The target is a bacterial DUF3126 domain-containing protein, possibly just one domain of it. The binding site spans several strands, nearby loops and part of a helix, and the binder is an antibody Fv. Every structure and outcome described here is a computational prediction, not a measurement.

Target sequence: MNADEIKKLDNYFKTIFQNSALQVKARPKKDDSCEVYIRDEFLGIIYRDEDEDELSYNFSMAILDVDLEN

Starting design: VH: QVQLLESGGKLVKPGGSLRLSCAASGFTFDDYDMIWIRQAPGKGLEWISYIRKDDGETIYADSLMGRFTISRDNAKNSLYLQMNSLRTEDTAVYYCARSLTNDELLRYLRYIFDHWGQGTLVTVSS VL: DIVMTQSPLSLPVTPGEPASISCRSSQSLKGLVFPDKLEWYLQKPGQSPQLLIYLVSVRFSGVPDRFSGSGSGTDFTLKISRVEAEDAGVYYCMQAHTTPPTFGGGTKVEIK

Predicted complex (target, then binder):
């Protein structure tokens, strides 16, 4: 994923979630995905999904049962 | 069954170099972050280095002052630690360890070490 | 770096009695969204360390339920409800909140 894609996704996440502490960062050796952080905490991964006729992005975040106990 | 086996520890003089190996079996080595941790004789544990599974990104303790290099060879299921400019304070048992998670979505848990090798002793003495 | 301070340094225990080990961090281990990243390891005599507890209170697979962890922020506790002979060794806490992860100095549990 190029720098322009990363920047667009960064702005989108900050806007849609109304949270300027969200950051979208490149993965140095993986160009099919990027990482999402909140202030320095890793949240999950945006996967680039390019089908024949369309481009989409899927955000995945793993949530453990223990993460829900607060 | 997960197994980690360190080798290469021996007596070396100050200023010398040494390469440690860690042979992995019983799990898909490529899928796991790997770690080196050391324990000086009669002392506690000190994390030294980390290597990430998917892009091979490395992190080192500042106390090493750039003298050590972690690497992995996924085809050989092996983790390595190249140690240069060795000092007497580097005398320790060196352990390799595996991160608990093989899931890239759980990277915030990368410093949970669920399996450790038996250790290999490095002695730096004149 | 976050300094982890354990107490006591040595803990002699009669089999069947409870044990309690304290771990204190020089900075809060609270994250914004996730549980505190505090772990406990046991190093039995002549062995490598083994994971007991992670995320303060989650027991690793195969760890008996007599081991429990608690605490938050800067103060954490490992409890053994009824100490057994195989529980002897050095217990280490470790913070995984920031890099570098750092261990406490250890607590030696001895069976009397």
């Amino acid at each position: 994923m190029n720098a322009d894609e990363i920047k667009k996704l960064d702005n989108y996440f900050k806007t849609i979630f109304q949270n300027s502490a969200l950051q979208v960062k490149a993965r140095p050796k993986k160009d099919d995905s990027c990482e999402v952080y909140i202030r320095d905490e890793f949240l999950g991964i945006i996967y680039r999904d390019e089908d024949e006729d369309e481009l989409s992005y899927n955000f995945s975040m793993a949530i453990l049962d223990v993460d829900l106990e607060n | 069954q997960v197994q980690l086996l360190e080798s290469g520890g021996k007596l070396v003089k100050p200023g010398g170099s040494l390469r440690l190996s860690c042979a992995a079996s019983g799990f898909t080595f490529d899928d796991y972050d790997m770690i080196w941790i050391r324990q000086a004789p009669g002392k506690g544990l000190e994390w030294i280095s980390y290597i990430r599974k998917d892009d091979g990104e490395t992190i080192y303790a500042d106390s090493l002052m750039g003298r050590f290099t972690i690497s992995r060879d996924n085809a050989k299921n092996s983790l390595y630690l190249q140690m240069n400019s060795l000092r007497t304070e580097d005398t320790a048992v060196y352990y390799c360890a595996r991160s608990l998670t093989n899931d890239e979505l759980l990277r915030y848990l990368r410093y949970i070490f669920d399996h450790w090798g038996q250790g290999t002793l490095v002695t730096v003495s004149s | 770096d976050i300094v982890m301070t354990q107490s006591p340094l040595s803990l002699p225990v009669t089999p069947g009695e409870p044990a309690s080990i304290s771990c204190r961090s020089s900075q809060s281990l609270k994250g914004l969204v996730f549980p505190d990243k505090l772990e406990w390891y046991l190093q039995k005599p002549g062995q490598s360390p083994q994971l007991l507890i992670y995320l303060v209170s989650v027991r690793f697979s195969g760890v008996p339920d007599r081991f429990s962890g608690s605490g938050s922020g800067t103060d954490f506790t490992l409890k053994i409800s009824r100490v057994e002979a195989e529980d002897a060794g050095v217990y280490y806490c470790m913070q995984a909140h920031t890099t570098p992860p750092t261990f406490g100095g250890g607590t030696k549990v001895e069976i009397k």

Numbering is sequential along each chain. H: and L: mark the antibody's heavy and light chains, and unprefixed residues belong to the target. Each design is compared with the baseline, the best design so far, and its mutations carry forward only if it becomes the new baseline.

Q: In CDR-L1, L:G31 grazes E41 and L:P35 packs on D67. What do L:G31L and L:P35D do?

A: The pair is predicted to be damaging. The leucine packs on E41, but the aspartate sits close to D67, so repulsion between like charges is a likely cost.

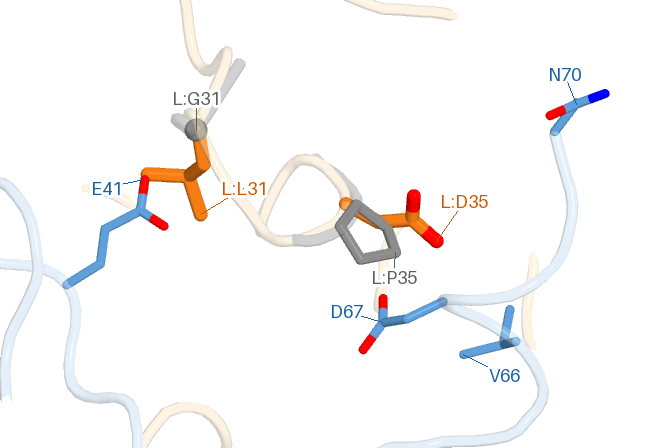
L:P35D and L:G31L near E41, V66 and D67, with old side chains gray, new ones orange and target residues blue. Throughout, dashed lines are the polar contacts of just the one model drawn; the text follows the consensus of the predictions, so the two can differ.

Q: H:L105 in CDR-H3 packs on the strand residues I45 and S60, while L:G31 skims E41. How do H:L105I and L:G31S fare?

A: This design is predicted to bind more weakly. It has no reliable modelled pose, so contacts cannot explain the loss.

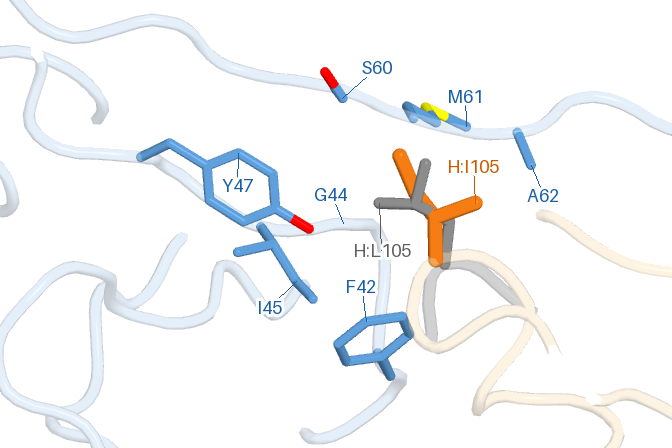
H:L105I beside I45, S60 and A62.

Q: H:L106 packs on A62 and L64, and L:L32 packs on R39 while hydrogen bonding to E41 through the backbone. What follows from H:L106A with L:L32Q?

A: Much weaker binding is predicted, and the antibody cannot be placed with confidence. Both mutations remove a leucine's hydrophobic bulk, which may matter, though neither is tested alone.

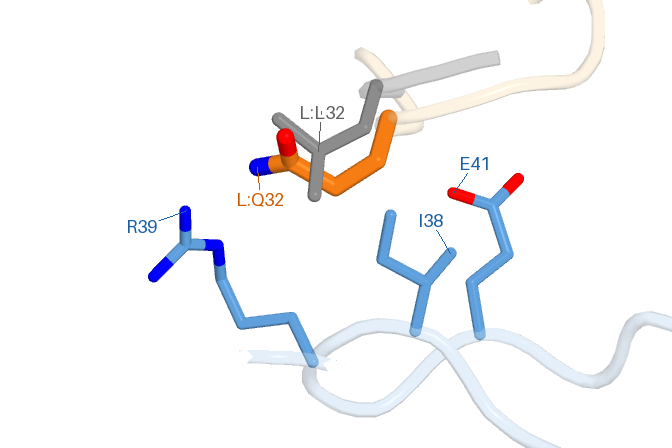
L:L32Q beside I38, R39 and E41.

Q: H:E104 forms a salt bridge with R27, packs on I45 and Y47, and hydrogen bonds to Y47. L:V58 in CDR-L2 packs on V66. What about H:E104D and L:V58L?

A: Together they are predicted to be damaging. The leucine still meets V66 and the aspartate keeps the salt bridge, but the I45 and Y47 contacts vanish. One carbon shorter, aspartate probably cannot reach all of glutamate's partners.

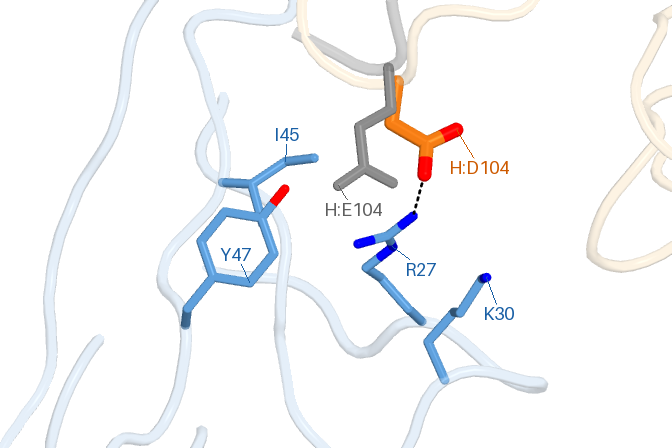
H:E104D beside R27, I45 and Y47.

Q: L:L32 contacts R39 and E41, and L:F34 packs on L43, M61 and D67. What happens with L:L32T and L:F34H?

A: The pair is predicted to be advantageous and becomes the baseline. Threonine keeps the backbone bond to E41 and adds another hydrogen bond to it. Histidine bonds to D67 and the F42 backbone, and L:K37 gains a salt bridge with E41. Polar groups seem to suit this acidic stretch, although the credit cannot be divided.

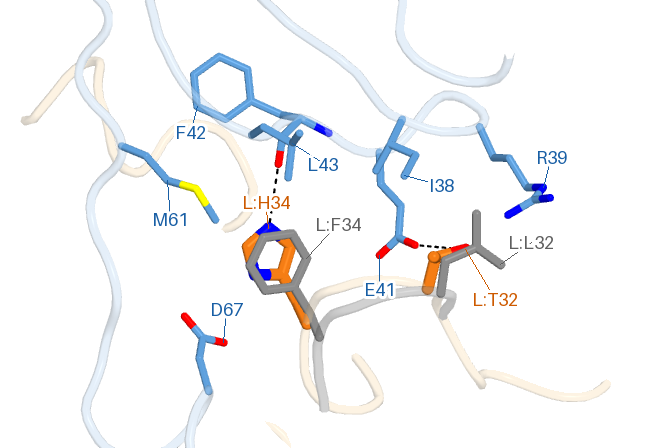
L:F34H and L:L32T near E41, F42, L43 and D67.

Q: H:E104 contacts R27, I45 and Y47, while L:V33 has a backbone bond to E41 and packs on E41 and L43. How do H:E104R and L:V33I compare?

A: They are predicted to be severely damaging, and no trustworthy pose emerges. Putting a positive charge where an acid paired with R27 is a plausible cause.

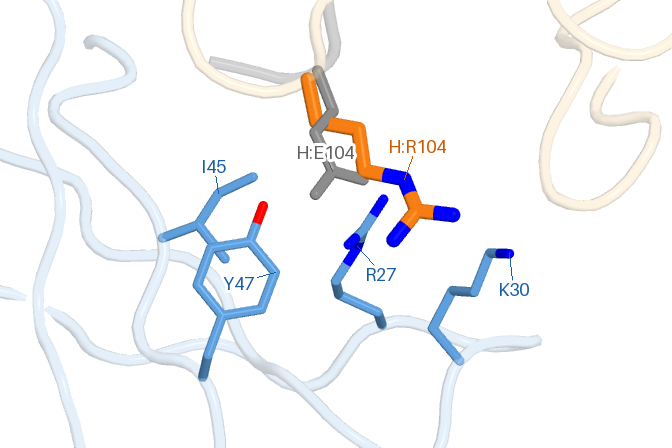
H:E104R beside R27, K30, I45 and Y47.

Q: H:L105 rests on I45 and S60, and L:P35 now packs on V66 and D67. What is the effect of H:L105I with L:P35R?

A: Binding is predicted to weaken. Isoleucine keeps I45 but trades S60 for A62, and neighbouring H:L106 loses L64. Arginine packs on V66 and makes a backbone bond to D67, with no salt bridge. Isoleucine's branch near the backbone may fit less well than leucine's shape.

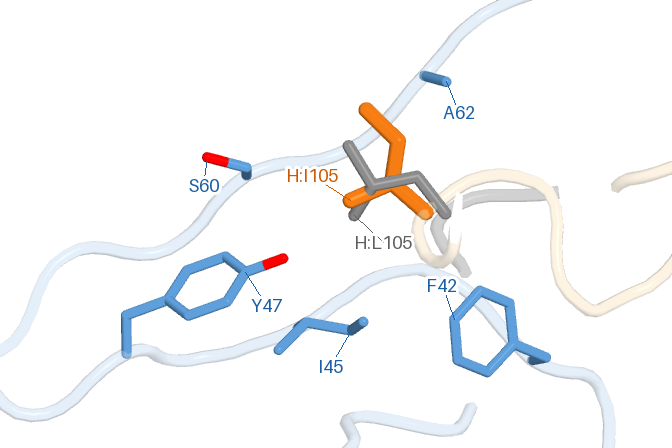
H:L105I beside I45, S60 and A62.

Q: H:D103 has no steady target contact, and H:R107 in this baseline packs on F42. What do H:D103N and H:R107Y bring?

A: This design is predicted to bind more tightly and takes over as the baseline. Tyrosine packs on F42, H:Y108 joins it there, and L:V33 gains I38. Aromatic rings clustering on F42 may help. The asparagine has no steady contact either, but could contribute indirectly.

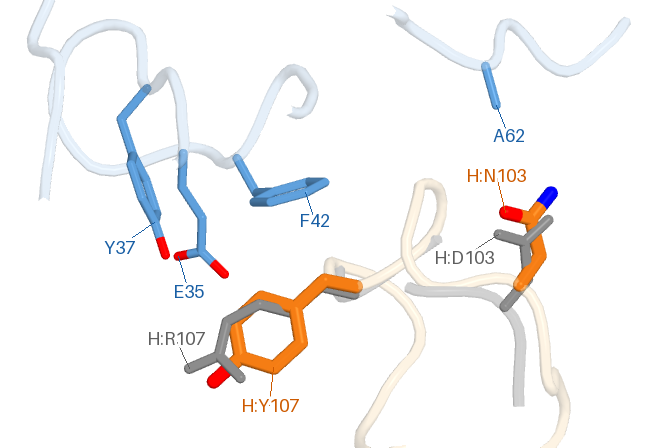
H:R107Y and H:D103N, shown with E35, Y37, F42 and A62.

Q: H:Y107 packs on F42, and L:L55 in CDR-L2 brushes L64 and V66. What comes of H:Y107E and L:L55F?

A: The combination is predicted to be damaging. Phenylalanine packs on V66 and glutamate still touches F42, but L:K37 loses its salt bridge with E41. An acid is probably a poorer partner for F42 than an aromatic ring.

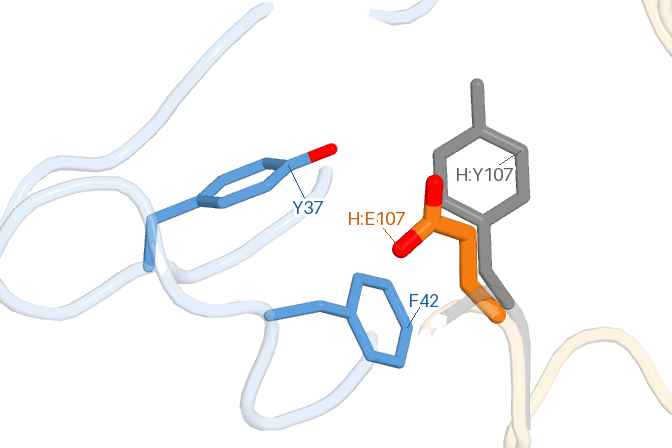
H:Y107E beside Y37 and F42.

Q: H:E104 engages R27, I45 and Y47, next to H:L105 on I45 and S60. How does a design with H:E104L and H:L105V do?

A: It is predicted to bind far more weakly, with its pose left uncertain. Leucine cannot supply glutamate's salt bridge or side-chain hydrogen bond, and valine shortens the neighbour's reach, so either could be responsible.

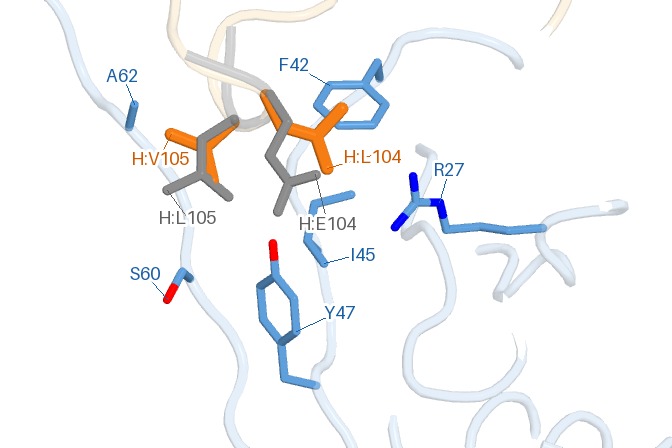
H:L105V and H:E104L near R27, I45, Y47 and S60.

Q: H:K53 in CDR-H2 lacks a steady contact, and L:P35 packs on V66 and D67. What about H:K53Y with L:P35A?

A: These mutations are predicted to be advantageous, making a new baseline. Tyrosine hydrogen bonds to K30, and alanine makes a backbone bond to D67. H:R52 leaves E35 for K30 and the P28 backbone, while H:E57 packs on P28. Removing a lysine near this basic loop may help, as may freeing the backbone NH that proline lacks.

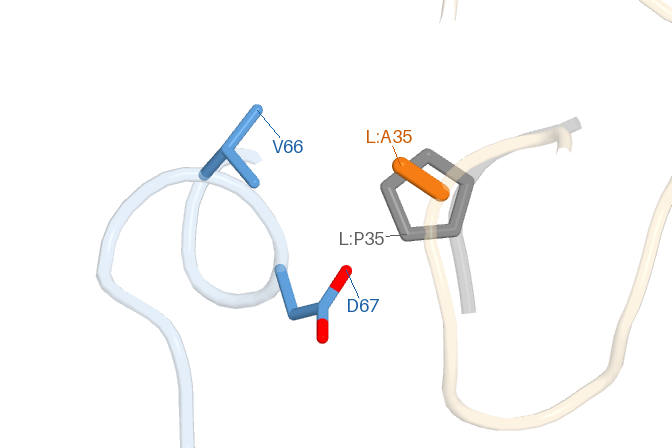
L:P35A beside V66 and D67.

Q: H:D54 now forms a salt bridge with K30, and L:H34 bonds to D67 and the F42 backbone. What do H:D54N and L:H34W change?

A: A large drop in binding is predicted. Tryptophan keeps the F42 bond and packs on L43, M61, I63 and D67, but loses the hydrogen bond to D67. Asparagine only grazes R27 and K30, and H:R52 and H:Y53 also let go of K30. The extra packing apparently cannot replace these interactions.

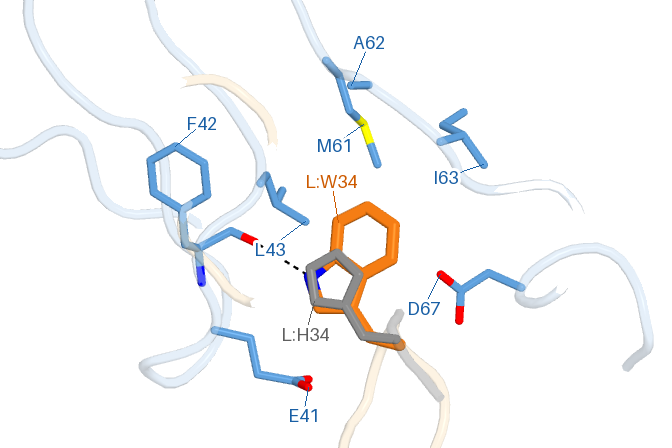
L:H34W among F42, L43, M61, I63 and D67.

Q: H:Y53 hydrogen bonds to K30, and H:Y107 packs on F42. How do H:Y53W and H:Y107H fare?

A: Weaker binding is predicted. Histidine still packs on F42, but tryptophan merely packs on K30, and H:D54 loses its salt bridge there. The tyrosine hydroxyl may help organize the contacts around K30.

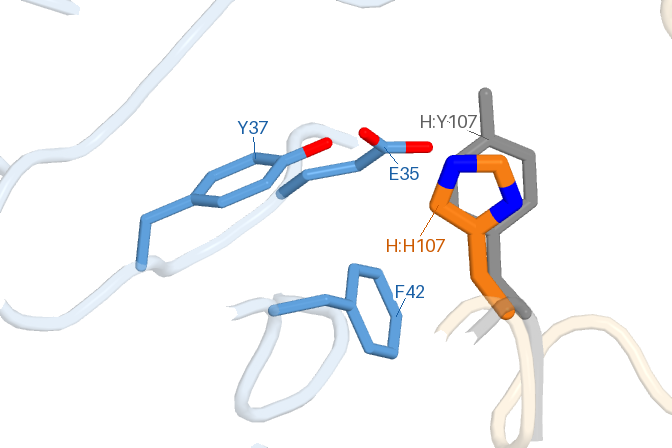
H:Y107H beside E35, Y37 and F42.

Q: H:D54 pairs with K30, and H:L106 packs on A62 and L64. What results from H:D54Q and H:L106F?

A: The pair is predicted to be highly damaging. Phenylalanine retains both of leucine's partners, whereas glutamine scarcely reaches R27 or K30. H:R52 and H:Y53 again lose K30, suggesting that the aspartate's charge holds this cluster together.

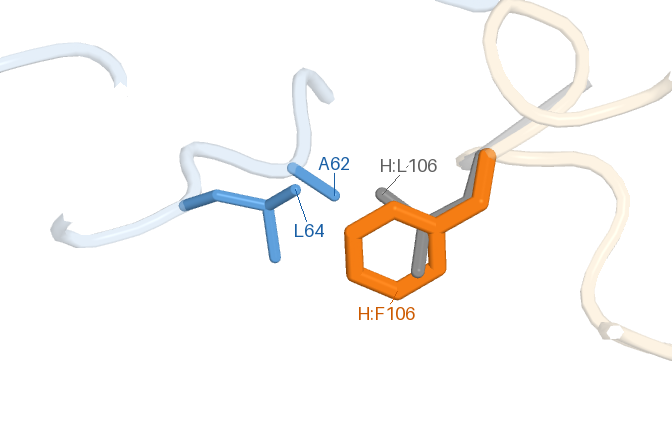
H:L106F beside A62 and L64.

Q: H:E104 bonds to R27 and Y47 and packs on I45, while H:Y107 sits on F42. What happens with H:E104P and H:Y107R?

A: This design is predicted to bind much more weakly. Arginine packs on F42 and forms a salt bridge with E35, but proline keeps only I45. Losing glutamate's polar contacts probably outweighs the new bridge.

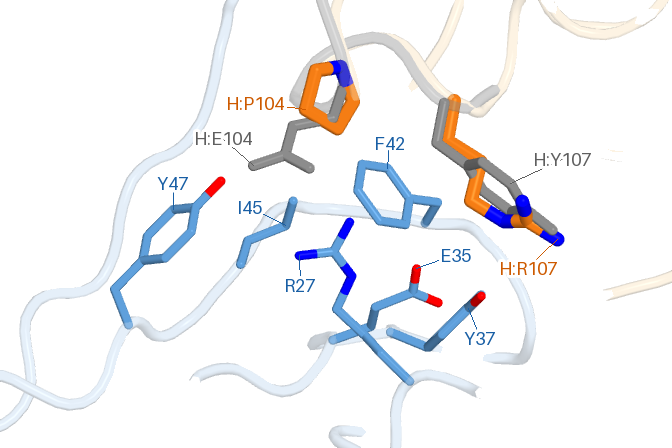
H:E104P and H:Y107R near R27, E35, F42, I45 and Y47.

Q: H:E57 packs on P28, and H:E104 contacts R27, I45 and Y47. What do H:E57I and H:E104S do?

A: The predicted damage is large. Isoleucine finds no steady partner, and serine makes only glancing contacts. H:D54 picks up a salt bridge with R27, but this apparently does not make up for the reach and charge lost at H:104.

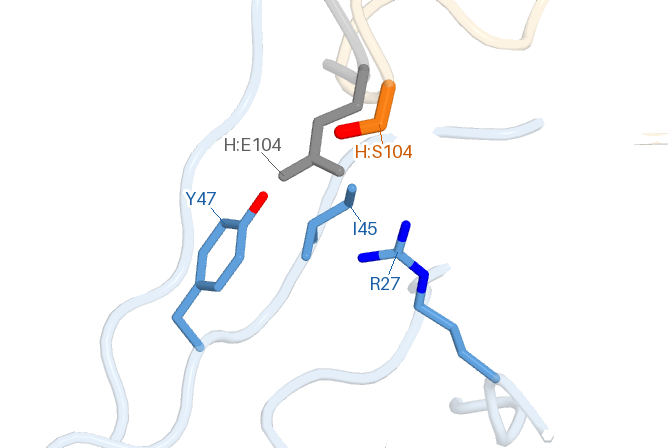
H:E104S beside R27, I45 and Y47.

Q: H:R52 lies near the like-charged R27, bonds to the P28 backbone and packs on K30. L:K37 just skims E41. What is the effect of H:R52E and L:K37N?

A: The antibody is predicted to bind more weakly. Neither new residue holds a steady contact. Arginine's grip on the loop seems to be worth more than relief from repulsion with R27.

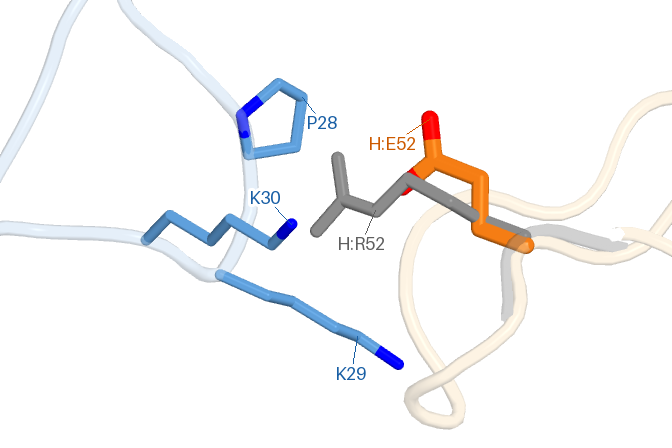
H:R52E beside P28, K29 and K30.

The best design overall carries H:K53Y, H:D103N, H:R107Y, L:L32T, L:F34H and L:P35A. It is predicted to bind far more tightly than the starting design, with a confidently modelled interface.

Final design: VH: QVQLLESGGKLVKPGGSLRLSCAASGFTFDDYDMIWIRQAPGKGLEWISYIRYDDGETIYADSLMGRFTISRDNAKNSLYLQMNSLRTEDTAVYYCARSLTNNELLYYLRYIFDHWGQGTLVTVSS VL: DIVMTQSPLSLPVTPGEPASISCRSSQSLKGTVHADKLEWYLQKPGQSPQLLIYLVSVRFSGVPDRFSGSGSGTDFTLKISRVEAEDAGVYYCMQAHTTPPTFGGGTKVEIK

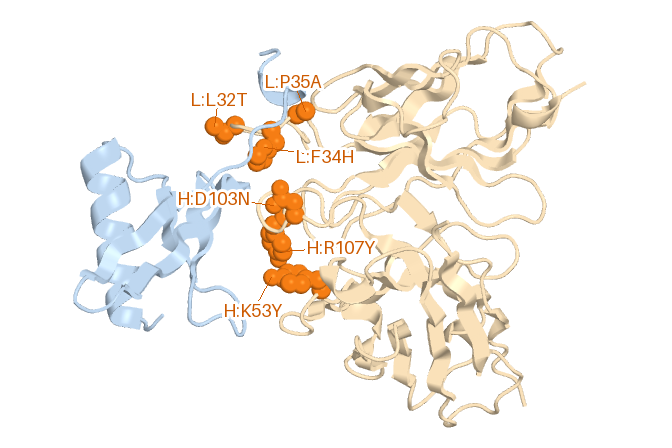
The whole final complex, with the target pale blue, the binder pale orange and side chains that differ from the start as orange spheres.

Because mutations come in pairs, preferences at single positions are inferences. At the target's basic loop, the predictions favor well-placed acids: glutamate at H:104, long enough to reach R27, I45 and Y47, and aspartate at H:54 for K30, supported by H:R52 and H:Y53. Across the more hydrophobic surface, they favor leucines at H:105 and H:106 against I45, S60, A62 and L64, and tyrosines at H:107 and H:108 on F42. Near the acidic E41 and D67, they favor hydrogen bonding from threonine at L:32 and histidine at L:34, with a small alanine at L:35.

The predictions argue against shortening, neutralizing or reversing the acid at H:104, replacing H:D54 with an amide, and putting isoleucine or valine at H:105. They also disfavor an acid next to D67, and trading hydrogen bonds for tryptophan's bulk at H:53 or L:34.